Substitutions in a helical minibinder against an RNase H type-1 domain protein

An exposed aspartate, followed directly by two arginines, marks the binding site on this RNase H type-1 domain-containing protein from Staphylococcaceae. Beside this charged patch lie strands bearing hydrophobic side chains. All structures and binding effects described here are computed rather than measured.

Target sequence: MTMVYIDAAASPAPKMAAGAAVFKDEGTALEYTVFLGEMDNHEAEWAVLLFAVKKAAEHGFNSLIIHTDSKVVSDSFDRRFVKNPVFREYYRRIEAELDQFDLFLVSWTPRRENRRADELAREALYRHKKG

Starting binder, 72 residues: QSPEDQAIITRIFGTAAPQVEKMDEILTEAQKAEITGAIEATREDSLRRGLSVQEAKDALIETLLEKFKEAQ

Computed backbone of the complex, before any changes:
Amino acid sequence: MTMVYIDAAASPAPKMAAGAAVFKDEGTALEYTVFLGEMDNHEAEWAVLLFAVKKAAEHGFNSLIIHTDSKVVSDSFDRRFVKNPVFREYYRRIEAELDQFDLFLVSWTPRRENRRADELAREALYRHKKG
Amino acid sequence: QSPEDQAIITRIFGTAAPQVEKMDEILTEAQKAEITGAIEATREDSLRRGLSVQEAKDALIETLLEKFKEAQ
């Protein structure tokens, strides 16, 4: 089983976001960052999840436990219901990727237990603003 | 523990068990039965104890990690 820690960072001016995904499996860790484009932090939490799911498929990880500090994302998967049309489109795209996995769970994790993903997302945002 | 919470817990656990049953390439039939049995016991315990949805999910994850480690 692969523990996946995700987080996003966003700037309102200029409007931009970046994300990070940390994959942990038996003492190994793979760390990824991504520039997400022009979006707020709420949309970015969904976009980074989609990025992480696609990256997991590329690596052939079969069983994912996703850790996010977004209660909205976690609750949405618990209820299989997303009211917001923008978030619903991300939800549908993520669901379309799930046939590739044996196991997929999304769980809320306190920010203090998600520090590495938070650091990476902030660093990625800063690097993109710089350059 | 609201009836909505009970329904969410039941669905999450009910989704996990069929996923384990499909793992033919990494689990024997005996291992599948042991893991799905543990998932069901965790669901029943979570409902009996009145756990929140988050607490029940934490218990499920702990059960899965333990059982997959034992199956190695």

The aspartate is target D78. Binder K57, on helix 3, forms a salt bridge with it, hydrogen-bonds to target S74 and the V106 backbone, and rests against target S107. From binder helix 1, I8, R11 and I12 also meet the aspartate, while E4 pairs with target R79. Binder Q54 reaches target S107 and W108, and binder I61, L64, L65 and F68 cover the hydrophobic patch formed by target M1, M3, I65 and L103. This design is the first lead.

(1) V53Y, in helix 3, has a predicted consequence for complex formation: a loss. Valine only grazes target D78, whereas tyrosine lies against it and hydrogen-bonds to target D75. However, neighbouring binder Q54 loses its hydrogen bonds to target S107 and W108. The bulky ring may shift the helix at a cost that its new contacts do not repay.

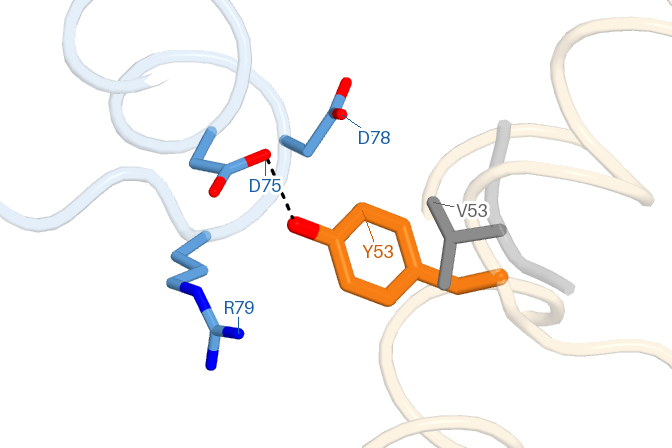
V53Y beside target D75, D78 and R79, with the old side chain in gray, the new one in orange and target residues in blue. Only one of the repeated predictions is pictured each time, with dashes for its possible hydrogen bonds; the description keeps to bonds found in a majority of the models.

(2) The R11V mutant, altered in helix 1, is expected to bind less tightly than the current lead. Arginine hydrogen-bonds to the backbone of target D78 and lies along target R80, while valine scarcely reaches either. Those contacts apparently outweigh any repulsion between the two arginines.

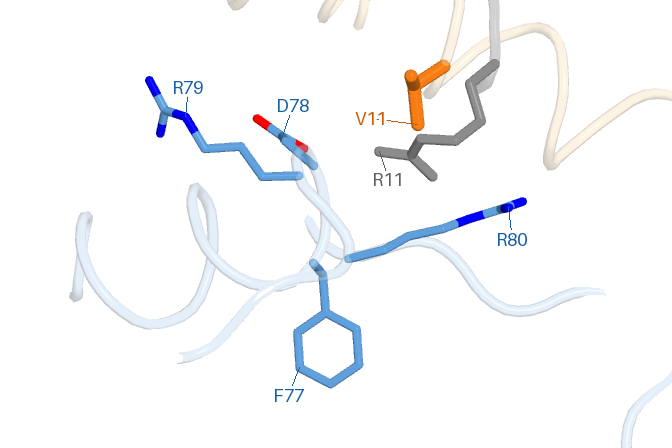
R11V with target F77, D78, R79 and R80.

(3) On this prediction, E4W/I8W/Q72H would make binding much weaker. In helix 1, W4 gives up the salt bridge to target R79, although W8 extends its position's contact from target D78 to R79. At the C-terminus, H72 loses a glancing contact with target E26. The missing charge pair and the added bulk are both plausible causes.

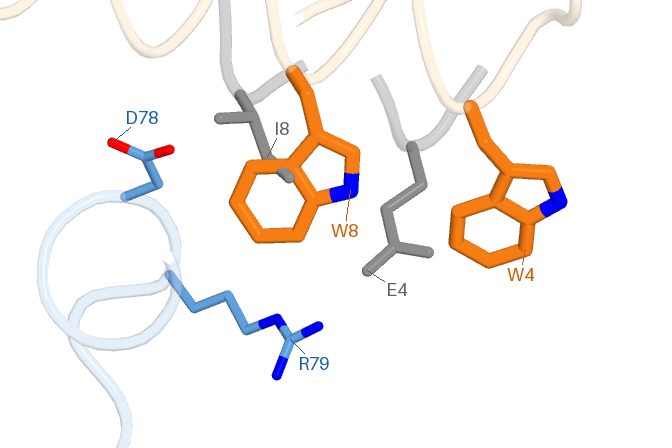
I8W and E4W near target D78 and R79.

(4) For I61M, in helix 3, the computed effect on complex formation is a loss. Methionine keeps the contact with target I65 and adds target S107, but binder L64 parts from target M1. The branched, less flexible isoleucine may fit this strand surface better.

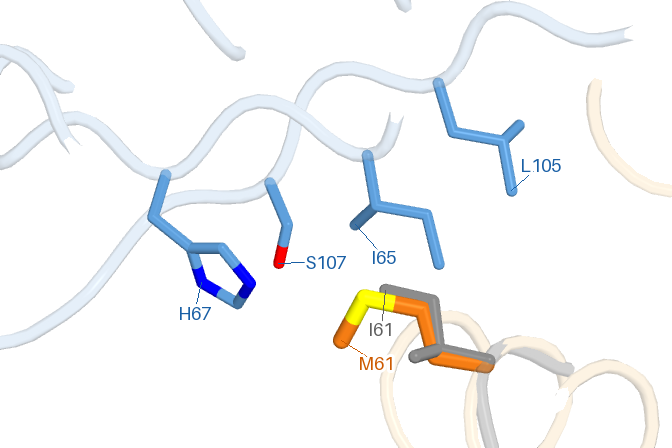
I61M with target I65, H67, L105 and S107.

(5) The E21A/A33K/E40D mutant should, as modelled, bind more tightly than the current lead. Position 21 is in helix 1 and the others are in helix 2. None makes a lasting contact with the target before or after, so the contacts do not explain the gain. All three substitutions are carried forward.

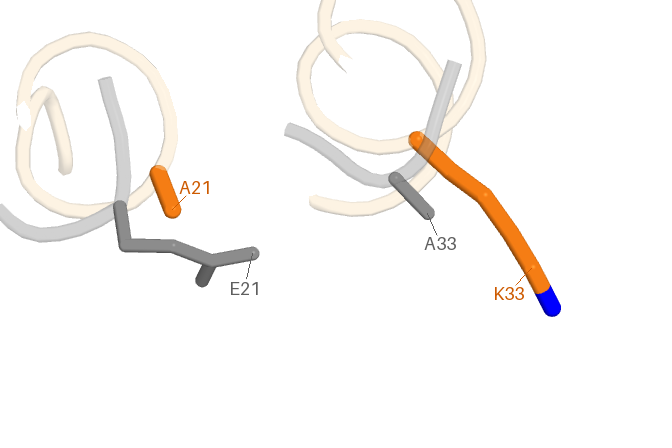
E21A and A33K, with no target residue near enough to be drawn.

(6) By this calculation, E4D/I12V/F68H would weaken binding greatly. D4 preserves the salt bridge to target R79. In contrast, the smaller V12 in helix 1 largely withdraws from target D78, as does the more polar H68 in helix 3 from target M1. Looser packing at both ends of the site may be responsible, despite new hydrogen bonds from binder K22 to the target backbone.

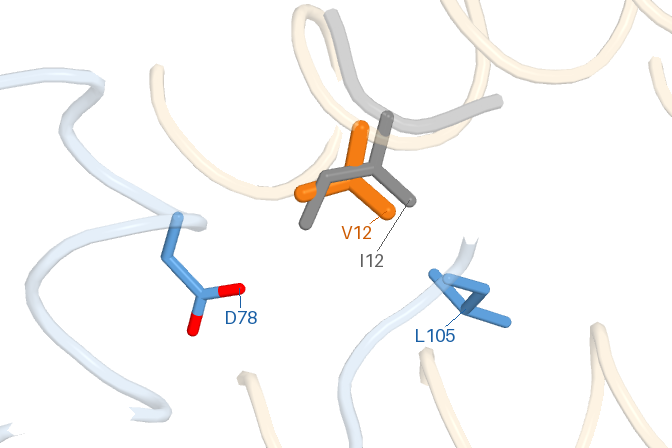
I12V with target D78 and L105.

(7) A21E/M23Q/K33A/D40E brings a predicted loss in complex formation. Loop residue 23 trades packing against target D102 for a hydrogen bond to target S63, and binder F68 leaves target M1. The other three substitutions lie outside the interface but undo the changes adopted in mutant 5, so the loss cannot be assigned to M23Q alone.

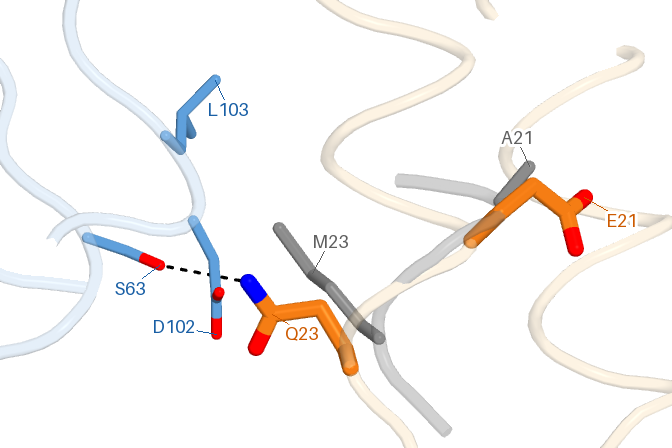
M23Q and A21E, shown with target S63, D102 and L103.

(8) The E4D/R11P/Q19E/M23S mutant is expected to bind far less tightly than the current lead. Here D4 no longer pairs with target R79, and P11 lacks the hydrogen bond to the target D78 backbone. E19 abandons target D102 and L103, and S23 only skims D102. Proline may distort helix 1, and the target aspartate may repel E19, but neither effect is isolated.

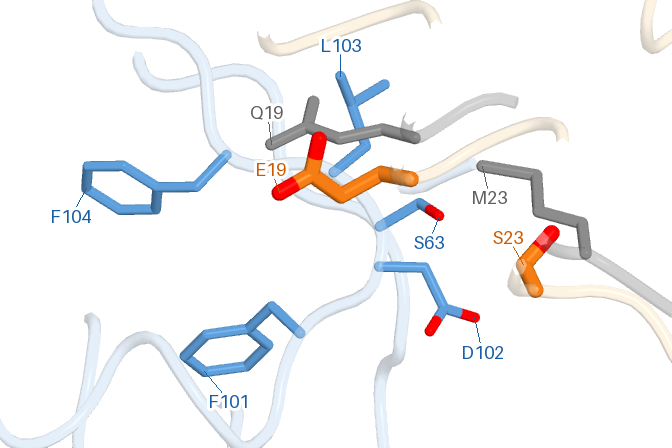
M23S and Q19E near target S63 and F101 to F104.

(9) On this prediction, K57Y/I61L/F68Y would make binding far weaker. With these helix 3 substitutions the binder cannot be placed reliably, so the fate of their contacts with target D78, I65 and M1 is unknown. Tyrosine cannot replace the charge of K57, which makes that substitution a likely, though unproven, contributor.

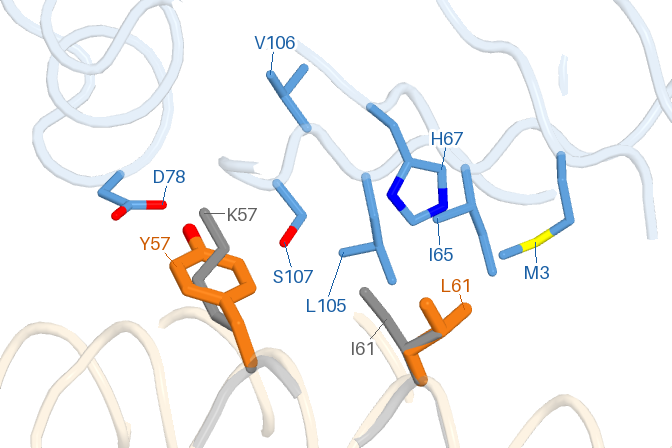
K57Y and I61L laid onto the earlier design's pose, with target residues including I65, D78, V106 and S107.

(10) The modelled consequence of F68L, near the end of helix 3, is a loss in complex formation. Leucine still contacts target M1, but at the other end of the helix binder Q54 releases target W108. Aromatic rings pair well with methionine, and phenylalanine may seat the helix better than the smaller leucine.

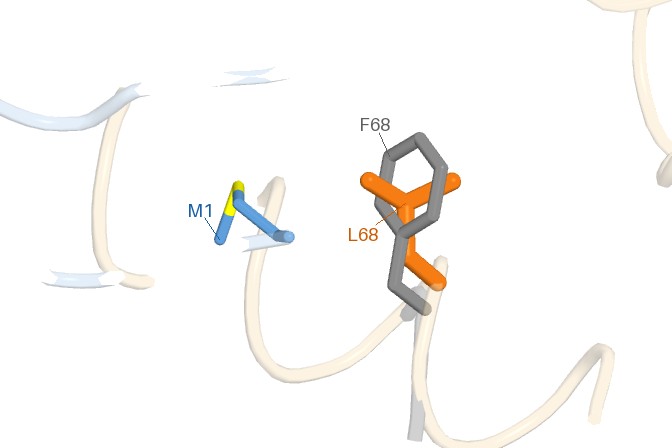
F68L beside target M1.

(11) The E34D mutant is predicted to bind about as well as the current lead. This helix 2 position keeps its negative charge and engages the target in neither form, consistent with a neutral result. The substitution is not kept.

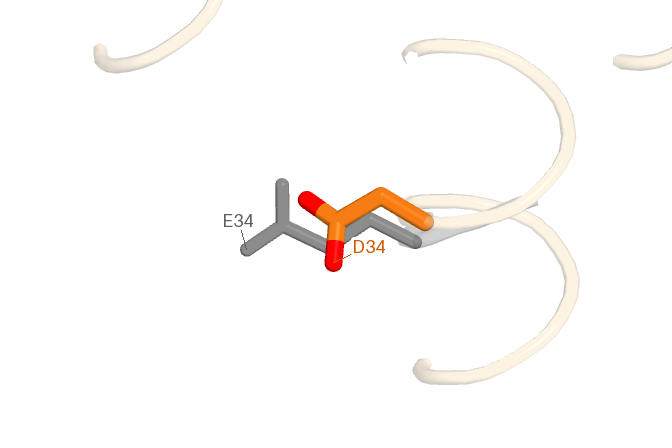
E34D, with no target residue within drawing distance.

(12) As computed, Q19N/V20I/K57R would make binding much weaker. R57 retains the salt bridge to target D78 and the bond to the V106 backbone, but not the bond to target S74. In helix 1, N19 gains a hydrogen bond to the target D102 backbone and loses target L103, while position 20 stays out of contact. The broad guanidinium group may fit poorly where lysine sits, although the other substitutions could share responsibility.

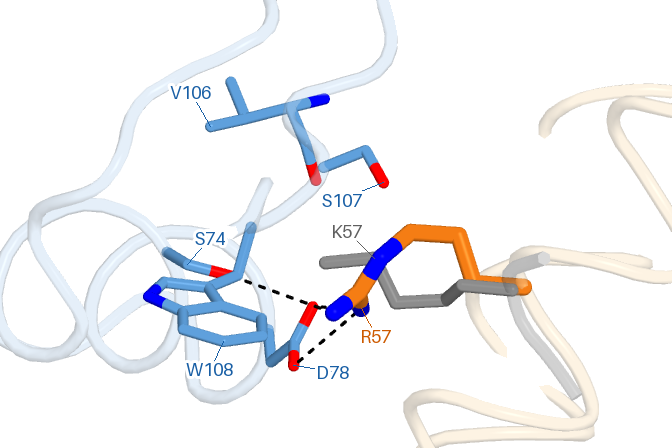
K57R with target S74, D78, V106, S107 and W108.

(13) For Q19L/K57Y/Q72H, the predicted effect on complex formation is a large loss. No dependable arrangement of the complex emerges, so the new contacts cannot be described. Both mutants containing K57Y behave this way, which points to the lysine and its bonds around target D78, though neither tests it alone.

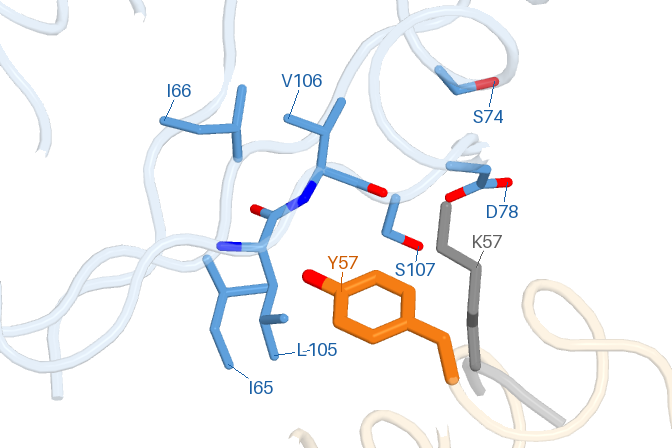
K57Y with target residues including S74, D78, V106 and S107.

(14) The Q19F mutant should, by prediction, bind more tightly than the current lead. Glutamine at this helix 1 position touches target D102 and L103; phenylalanine keeps both and also reaches target M1 and S63. Binder K22 gains a salt bridge to target D102 as binder M23 loses contact with it. Broader coverage of the hydrophobic patch probably helps, and Q19F joins the lead.

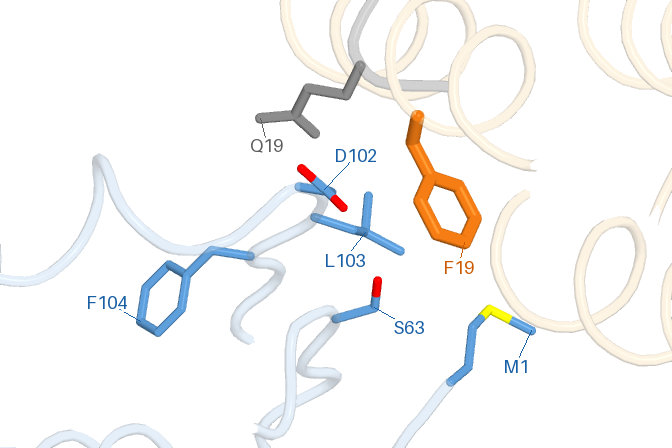
Q19F with target M1, S63, D102, L103 and F104.

(15) On this prediction, E4Q/K22R/Q54I would leave binding about the same. Q4 loses the salt bridge to target R79, while R22 maintains the one to target D102. I54 still lies against target W108 but cannot make glutamine's hydrogen bonds. Either these polar contacts matter little, or new packing by binder I12 and K57 compensates. The lead is unchanged.

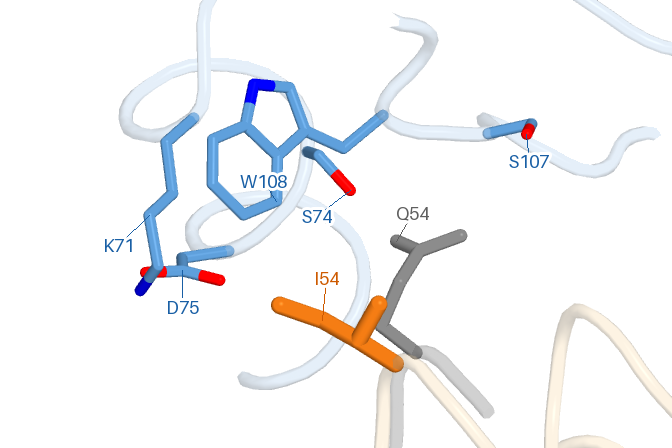
Q54I with target K71, S74, D75, S107 and W108.

(16) V53I makes essentially no computed difference to complex formation. In the current lead valine rests against target D78, and isoleucine does likewise. The position seems to accept a modest branched side chain more readily than the tyrosine of mutant 1. Valine is retained.

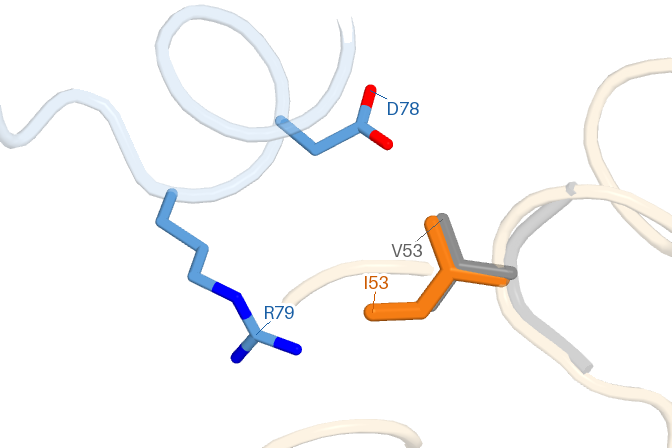
V53I beside target D78 and R79.

(17) The A16I/F19Q/E25R/E66R mutant is expected to bind more tightly than the current lead. In helix 1, I16 reaches target L103, which alanine does not. The restored Q19 exchanges the ring's broad packing for a hydrogen bond to the target F104 backbone, and binder M23 settles against target D102 and L103. Loop position 25 and helix 3 position 66 remain out of contact, though the binder becomes less negative. I16 may supply hydrophobic contact in place of F19, but the four effects cannot be separated. All four are kept.

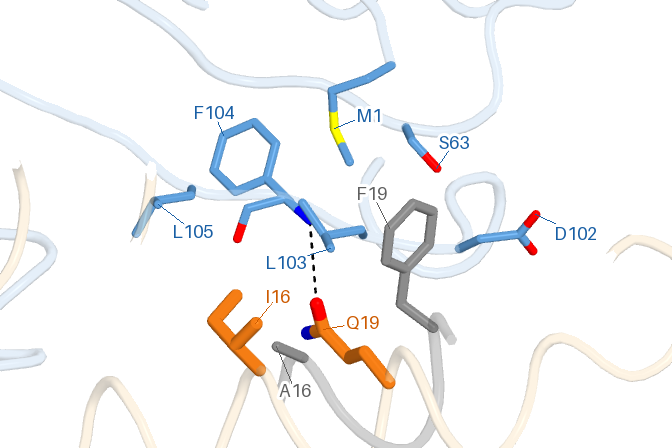
F19Q and A16I with target M1, S63 and D102 to L105.

Mutant 17 is the best design overall. It differs from the start by A16I/E21A/E25R/A33K/E40D/E66R and is predicted to bind far better, through a confidently modelled interface.

Final binder: QSPEDQAIITRIFGTIAPQVAKMDRILTEAQKKEITGAIDATREDSLRRGLSVQEAKDALIETLLRKFKEAQ

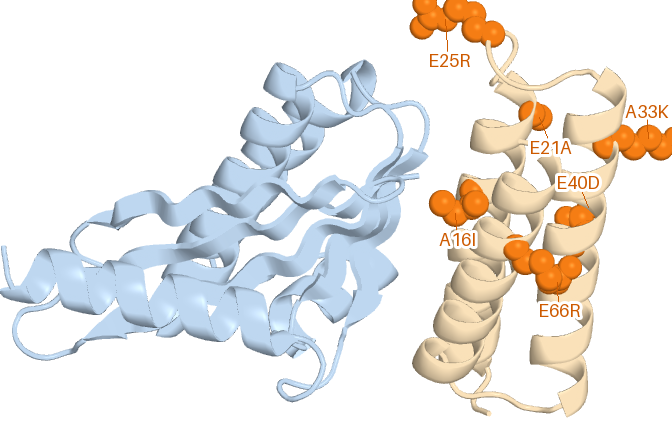
The final complex, with the target in pale blue, the binder in pale orange and side chains that differ from the start as orange spheres.

The predictions favor a binder that uses helices 1 and 3 to engage both the charged patch and the adjacent strands. Around target D78, they favor lysine at binder position 57, arginine at 11, isoleucines at 8 and 12, and valine or isoleucine at 53. The evidence for 8, 12 and 57 comes only from combined substitutions. Binder E4 and Q54 add polar contacts, but these appear replaceable in at least one combination.

Over the hydrophobic patch, the predictions favor binder I61 against target I65 and binder F68 against target M1, alongside the unvaried leucines at binder positions 64 and 65. Target L103 appears to reward a hydrophobic partner from helix 1, either F19, or I16 with Q19 bonding to the strand backbone. The substitutions to avoid are V53Y, R11V, I61M and F68L, each predicted to weaken binding alone. With less certainty about the individual causes, the predictions also argue against replacing K57, placing proline or paired tryptophans in helix 1, and presenting an acidic side chain to target D102.